The target is a DUF4440 domain-containing protein from Ruminococcus.

Target sequence, possibly a single domain: MLWREQKTNGMIYPESSEESAVLKAFETMQQAMIDKDMDTLDKVIKAGTIFTHMSGKQQTKAEYFAEIKNGTLNYYGYHIADLFISVDEDHAVLTCTTTLDANVYGFSGSWDLHTNAYFEKTNGEWIYCNNQER

Starting minibinder: GIEMSKVVEVRGNEYSLFVIDENGKKFVEIEKGKEETIKIELGSDFREILKDFVKDEKELDELLDEIKQIVAETFVPN

Predicted starting complex, target first:
Amino acid sequence: MLWREQKTNGMIYPESSEESAVLKAFETMQQAMIDKDMDTLDKVIKAGTIFTHMSGKQQTKAEYFAEIKNGTLNYYGYHIADLFISVDEDHAVLTCTTTLDANVYGFSGSWDLHTNAYFEKTNGEWIYCNNQER
Amino acid sequence: GIEMSKVVEVRGNEYSLFVIDENGKKFVEIEKGKEETIKIELGSDFREILKDFVKDEKELDELLDEIKQIVAETFVPN
Repeated sequence: MLWREQKTNGMIYPESSEESAVLKAFETMQQAMIDKDMDTLDKVIKAGTIFTHMSGKQQTKAEYFAEIKNGTLNYYGYHIADLFISVDEDHAVLTCTTTLDANVYGFSGSWDLHTNAYFEKTNGEWIYCNNQER
Repeated sequence: GIEMSKVVEVRGNEYSLFVIDENGKKFVEIEKGKEETIKIELGSDFREILKDFVKDEKELDELLDEIKQIVAETFVPN
């Protein structure tokens, strides 16, 4: 048995692929939410982004950022399962089940979210632009 | 106004849960069956407040889990 066959998880997502770059952008965003790194969040999320909730309520980028900054939303960790990434030129979609470890309005818990994340490539970088297809 | 609502069954008891936003103040309204209702502002100690509303501790635990779920579904983007 070759030692390289024991590293098969890397064979699913080649490091040089656009899919790997989109995943890295998503994970950078998730870690910035955890760290409350607002400068990174601002850079990786497109200006004017509207977040849509399961209720259908829409929230501006500024409103969402305020909730992270003020401790209304606190993220502690995430796990990604059932990952699918599709890239078409300068547009991409990432879907997965995100298991989120958080405190939301004072409630601590772990939640499975059905993630739909849309990205646009701008100046060579994948930037998050919405969570609902337009 | 009502941001989200859900009917759940906890250990044989039916609850209606409402997440309410009134000018930036956010509440969960809990209706047990059709008659008993309590409204609690988010950020409060829900367990402490609900102890007199739900006497069975396992039922209270499960109701709190349902409340946590609807709050996350209302306020965390997916």

All structures and binding effects here are computed rather than measured, and may be mistaken.

## Candidate 1

The binder's Lys68, in helix 2, touches the target's Phe107 and Trp111, with a backbone hydrogen bond to the latter. What does Lys68→Val do?

It is predicted to diminish binding. Valine keeps both neighbors but loses the hydrogen bond, perhaps because its branched side chain suits a helix less well. The starting design remains the incumbent, the best so far.

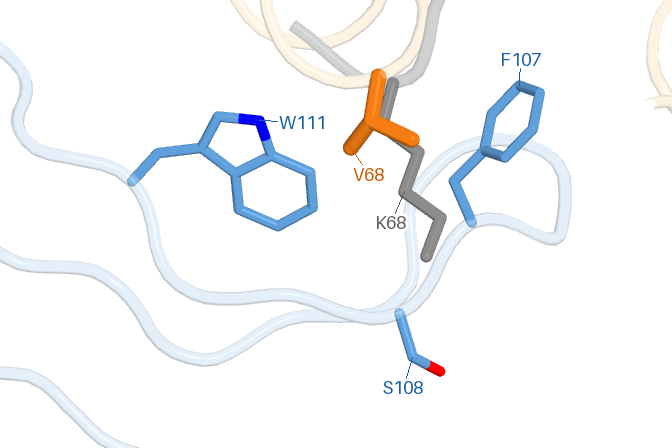
Lys68→Val near the target's Phe107 and Trp111, with the old side chain gray, the new one orange and target residues blue. Each close-up shows one of several predicted models, with close polar atoms joined by dashes; a bond that most other predictions lack is treated as absent in the text.

## Candidate 2

How does Arg11→Asn + Phe46→Ser fare, when the binder's loop residue Arg11 has no lasting target contact and Phe46, in helix 1, rests on the target's Phe107?

Computed binding goes down. Asn11 stays uninvolved and Ser46 still meets Phe107. The binder's Gly43 gains a backbone hydrogen bond with target Tyr105, and its Asn78 reaches target Met54, but these may not repay the lost aromatic ring.

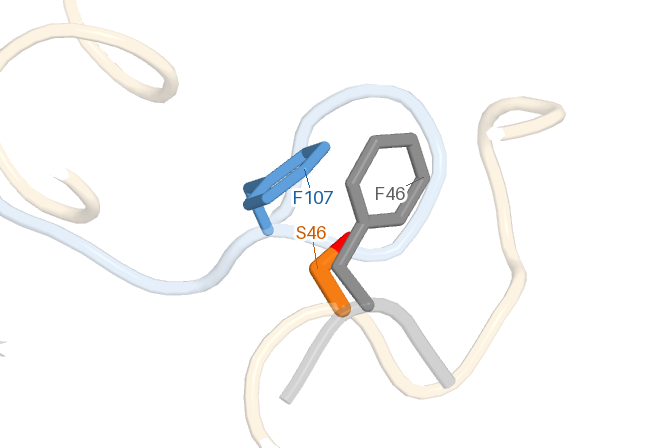
Phe46→Ser beside the target's Phe107.

## Candidate 3

In helix 2, the binder's Ile67 also leans on the target's Phe107. What follows from Ile67→Lys?

The candidate comes out far behind in the prediction, with no reliable placement on the target. A charged side chain probably suits this hydrophobic contact poorly.

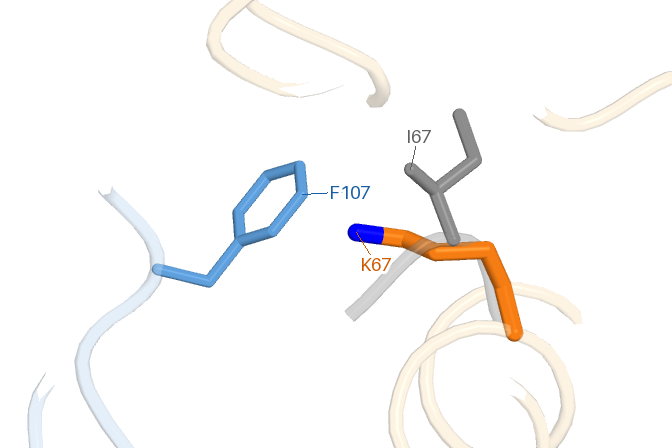
Ile67→Lys beside the target's Phe107.

## Candidate 4

Besides the Ile67 contact, helix 2 sets Val71 against the target's Tyr105 and Phe107. What about Ile67→Tyr + Val71→Pro?

The pair is expected to reduce affinity sharply, and the binding mode becomes uncertain. Proline may disrupt the helix, or tyrosine may crowd its neighbors.

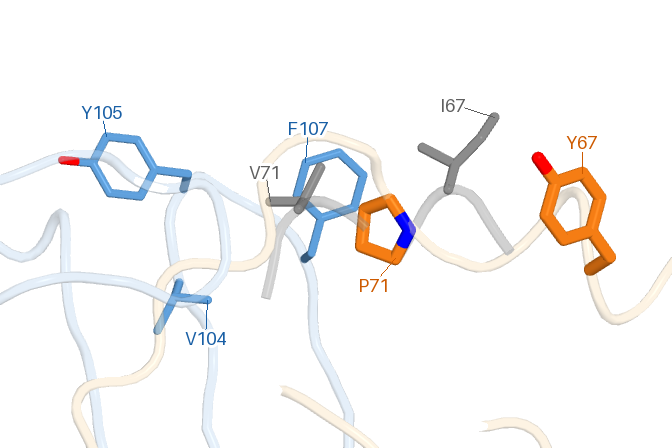
Ile67→Tyr + Val71→Pro near the target's Val104, Tyr105 and Phe107.

## Candidate 5

The binder's loop residue Leu42 touches the target's Tyr105, while Pro77, in its tail, nestles against target Phe51, His53 and Tyr64. How does Leu42→Tyr + Pro77→Gly compare?

Computed binding goes down steeply, and no dependable complex emerges. Glycine plausibly loosens the tail and leaves the aromatic cluster unfilled, though Tyr42 could share the blame.

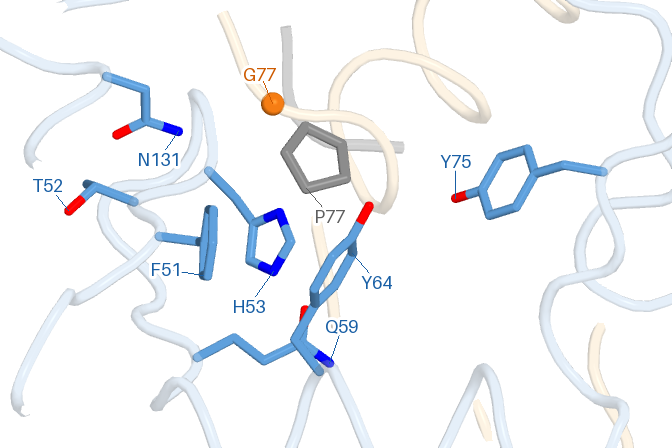
Pro77→Gly among the target's Phe51, His53 and Tyr64.

## Candidate 6

Lys68→Trp + Pro77→Val alters the binder's contacts with target Phe107 and Trp111 and with the Phe51, His53 and Tyr64 cluster. What is the result?

It is predicted to diminish binding greatly, leaving the binder's position unresolved. Tryptophan may be too bulky, or valine may fail to mimic proline's rigid ring.

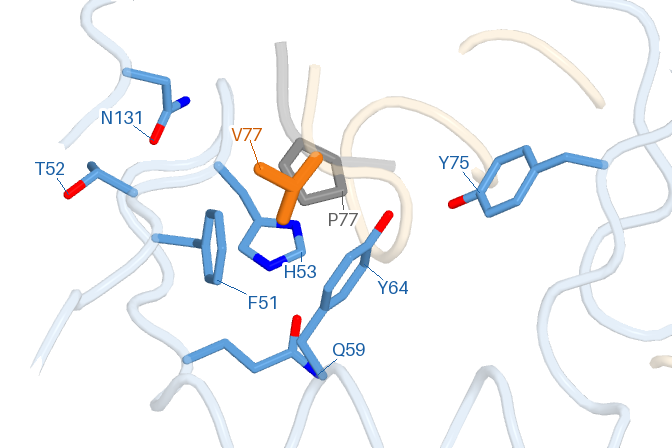
Pro77→Val among the target's Phe51, His53 and Tyr64.

## Candidate 7

The binder's Phe75 ends helix 2 against target Tyr105, and Val76, in the tail, touches target Tyr75, Val104 and Leu113. Where does Phe75→Met + Val76→Ala land?

It comes out well behind in the prediction, without a trustworthy bound structure. Alanine probably underfills a hydrophobic patch, although methionine's effect cannot be separated.

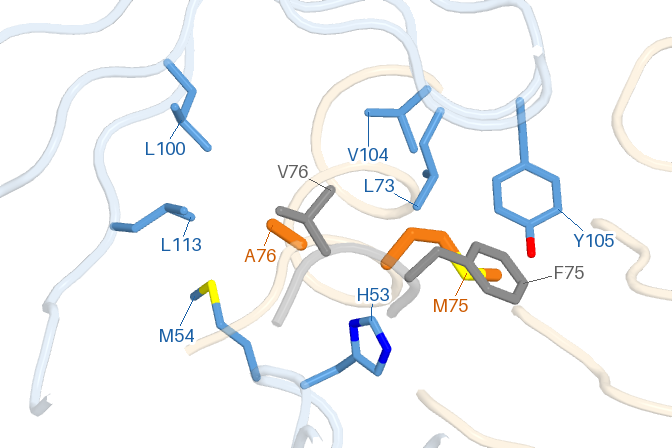
Phe75→Met + Val76→Ala near the target's Val104, Tyr105 and Leu113.

## Candidate 8

Both Leu42 and Val71 of the binder touch the target's Tyr105, and Val71 also meets Phe107. What does Leu42→Ser + Val71→Ile bring?

A large drop in computed binding follows. Both new residues touch Phe107 but miss Tyr105. That loss seems to outweigh a new backbone hydrogen bond from the binder's Val76 to target His53.

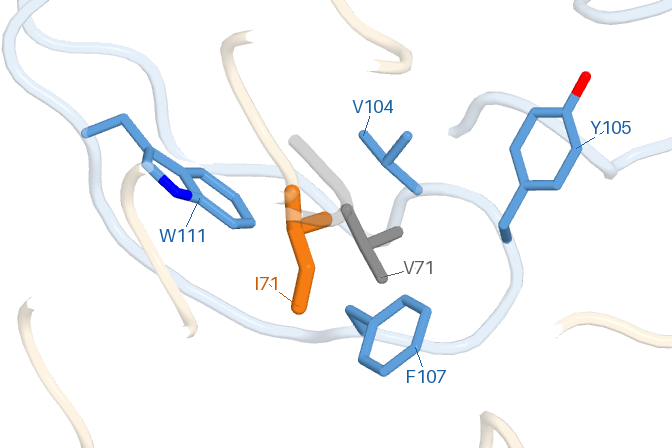
Val71→Ile near the target's Tyr105 and Phe107.

## Candidate 9

With the binder's Ile67 on target Phe107 and its Phe75 on target Tyr105, what happens under Ile67→Asp + Phe75→Tyr?

These mutations are expected to reduce affinity. The new tyrosine still meets Tyr105, whereas Asp67 has no stable partner. As with lysine, a charge at 67 looks like the problem.

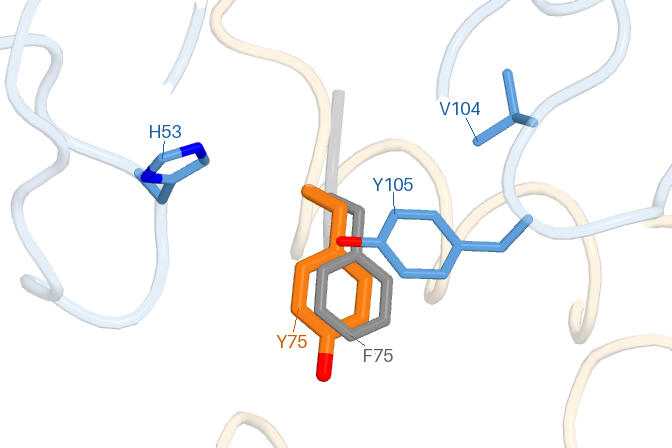
Phe75→Tyr near the target's His53, Val104 and Tyr105.

## Candidate 10

From strand 3, the binder's Lys26 lies against the target's Tyr105. What is the effect of Lys26→Leu?

It comes out behind in the prediction. Leucine still touches Tyr105, so the contacts do not explain the decline.

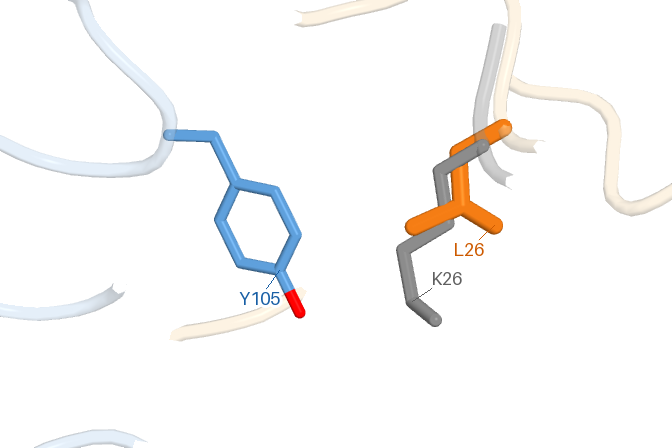
Lys26→Leu beside the target's Tyr105.

## Candidate 11

The binder's last residue, Asn78, hydrogen-bonds to the backbone of target His114 and pairs backbone to backbone with target Asn116. How does Asn78→His do?

Computed binding is about unchanged, and the incumbent stays. Histidine keeps the Asn116 pairing and trades the other bond for contact with target Met54, Leu113 and His114, apparently an even exchange.

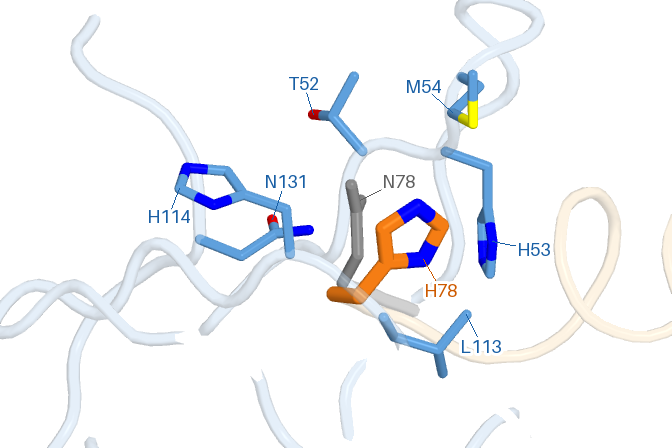
Asn78→His near the target's Met54, Leu113 and His114.

## Candidate 12

The binder's tail meets target Tyr75, Val104 and Leu113 through Val76, and bonds to His114 and Asn116 through Asn78. What comes of Val76→Ala + Asn78→Asp?

The combination is predicted to diminish binding severely, and no convincing arrangement forms. Alanine at 76 is again suspect, but aspartate also lacks asparagine's hydrogen-donating amide.

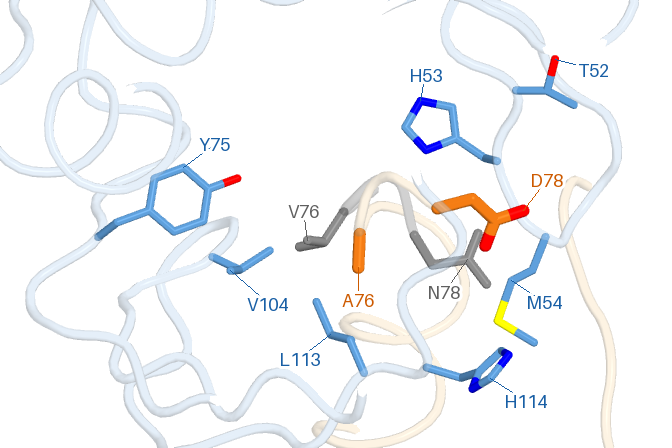
Val76→Ala + Asn78→Asp near the target's Val104, Leu113 and His114.

## Candidate 13

The binder's Phe75 rests on the target's Tyr105. What does Phe75→Gln do alone?

It is expected to enhance affinity, and becomes the incumbent. Glutamine keeps the Tyr105 contact and hydrogen-bonds to target Lys57, which a phenyl ring cannot do, and this likely explains the gain. Elsewhere, the binder's Met4 reaches target Met54, while its Lys26 leaves Tyr105 and nears the like-charged Lys57.

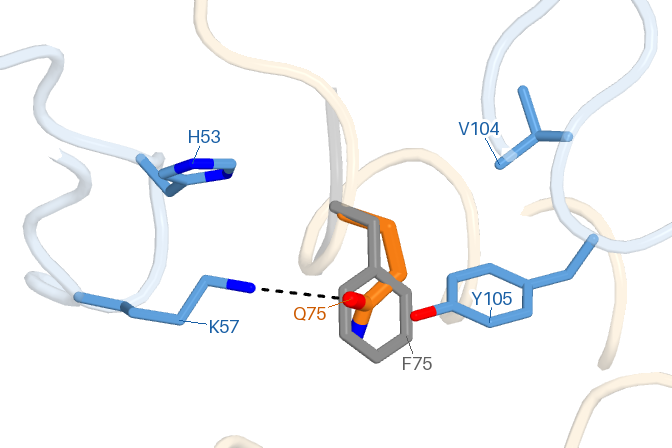
Phe75→Gln near the target's Lys57 and Tyr105.

## Candidate 14

In the incumbent, Thr74 of helix 2 makes backbone hydrogen bonds to target His53 and Lys57, and Pro77 meets target Phe51, His53 and Tyr64. How does Thr74→Glu + Pro77→Val fare?

It comes out far behind in the prediction, and its placement is doubtful. Losing proline is again a plausible cause, though Glu74 may contribute.

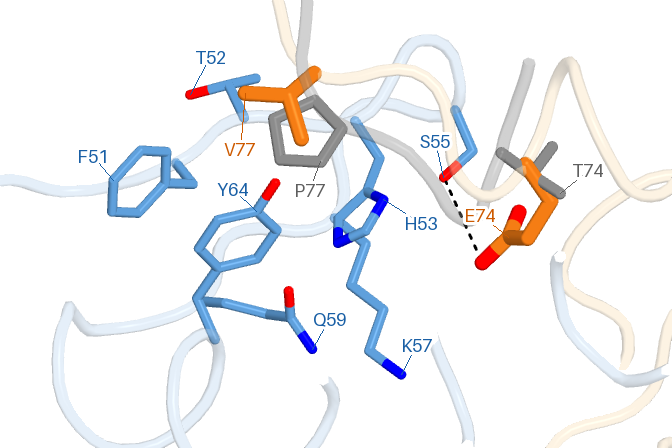
Thr74→Glu + Pro77→Val near the target's Phe51, His53, Lys57 and Tyr64.

## Candidate 15

The incumbent's Gln75 bonds to target Lys57 and touches Tyr105, while its Val76 touches target Val104 and Leu113. What about Gln75→Glu + Val76→Ile?

Computed binding goes up, and both mutations join the incumbent. Glu75 forms a salt bridge with Lys57 and touches Val104 and Tyr105, despite sitting near the target's like-charged Glu67. Ile76 adds target Tyr75 to its contacts, and the binder's Lys26 returns to Tyr105. Charge pairing, fuller hydrophobic contact or both may be responsible.

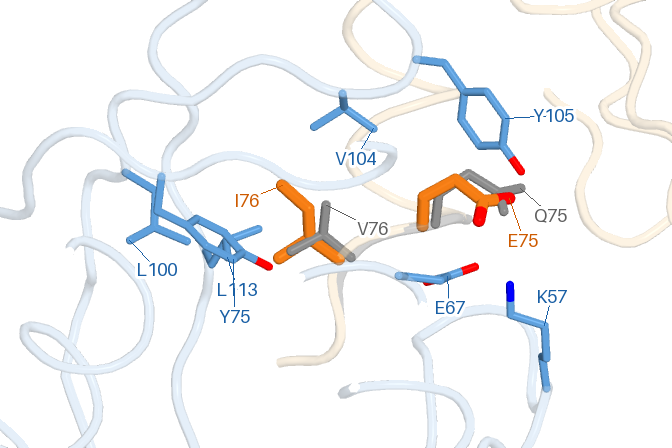
Gln75→Glu + Val76→Ile near the target's Lys57, Glu67, Tyr75, Val104 and Leu113.

## Candidate 16

The binder's Glu3, in strand 1, has a salt bridge with target Lys57 and a backbone hydrogen bond to Ser55. Its Glu73, in helix 2, touches target Met54. What follows from Glu3→Val + Glu73→Ala?

The pair is expected to reduce affinity greatly. The binder shifts: Val3 meets Met54 and pairs with the backbone of target His114, Ala73 meets target Trp111, and the binder's Met4 moves from Met54 and Ser55 to Trp111 and Leu113. The lost salt bridge may have helped hold the earlier orientation.

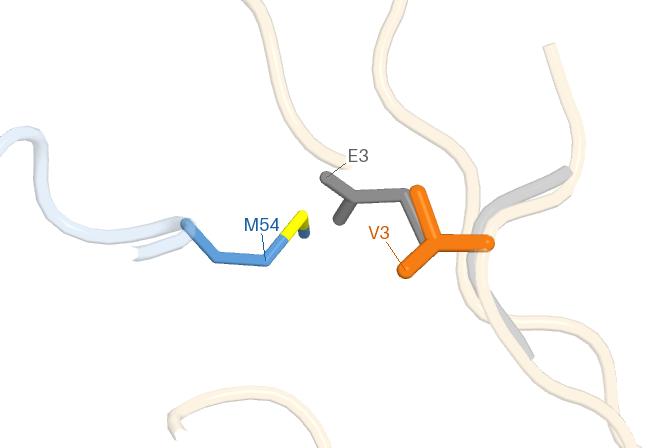
Glu3→Val near the target's Met54, with the old binder overlaid on the new pose.

## Candidate 17

The binder's loop residue Gly43 only grazes target Tyr105, and Ala72, in helix 2, touches target Trp111. How does Gly43→Tyr + Ala72→Phe compare?

It is predicted to boost binding, and both mutations are kept. Tyr43 lies against target Tyr105 and Gly106, and Phe72 spans target Leu100, Trp111 and Leu113. The binder's Ile76 also gains target Leu73, and its Asn78 gains Leu113. The rings probably cover surface the small residues left open, though their separate shares are unknown.

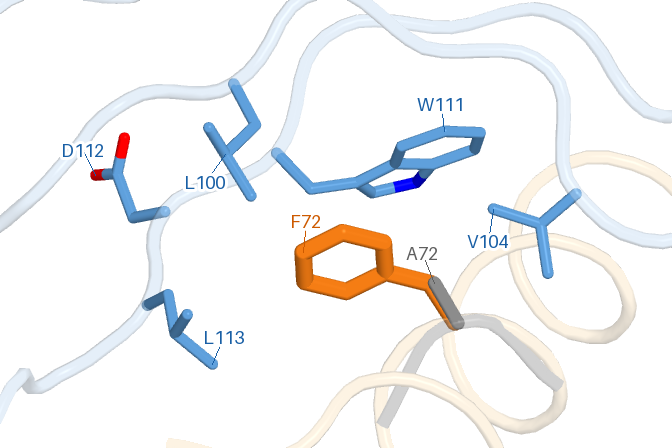
Ala72→Phe among the target's Leu100, Trp111 and Leu113.

## What the target wants

The best design overall is candidate 17, which carries Gly43→Tyr + Ala72→Phe + Phe75→Glu + Val76→Ile and comes out far ahead of the start in the prediction, with a confidently modelled interface.

Final sequence: GIEMSKVVEVRGNEYSLFVIDENGKKFVEIEKGKEETIKIELYSDFREILKDFVKDEKELDELLDEIKQIVFETEIPN

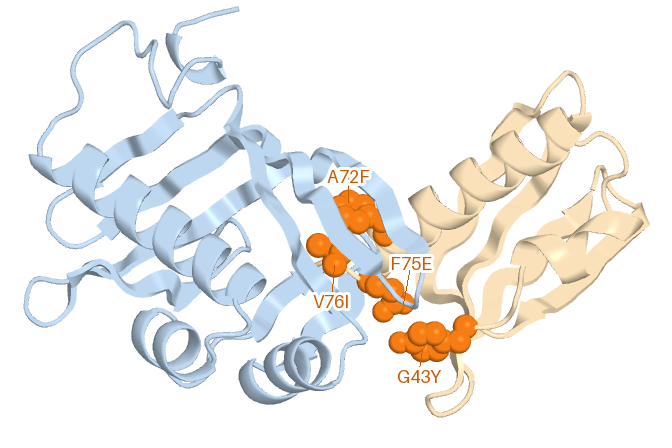
The final complex, with the target pale blue, the binder pale orange and the changed side chains as orange spheres.

The predictions favor hydrophobic cover for the target's Tyr105 and Phe107, supplied by the binder's Leu42, Tyr43, Phe46, Ile67 and Val71, with lysines retained at 26 and 68. Around target Leu100, Val104, Trp111 and Leu113, they favor substantial nonpolar side chains such as the binder's Phe72 and Ile76. The target's Lys57 suits polar or acidic partners, here Glu3 and Glu75.

The binder's Thr74 bonds to target His53, Pro77 fits against target Phe51, His53 and Tyr64, and either asparagine or histidine at 78 keeps the backbone pairing with target Asn116.

The predictions argue against a charge at binder position 67, serine at 42 or 46, proline at 71, alanine at 76, and replacing Glu3 or Pro77. Most of these warnings come from paired mutations, so the blame on any single position is tentative.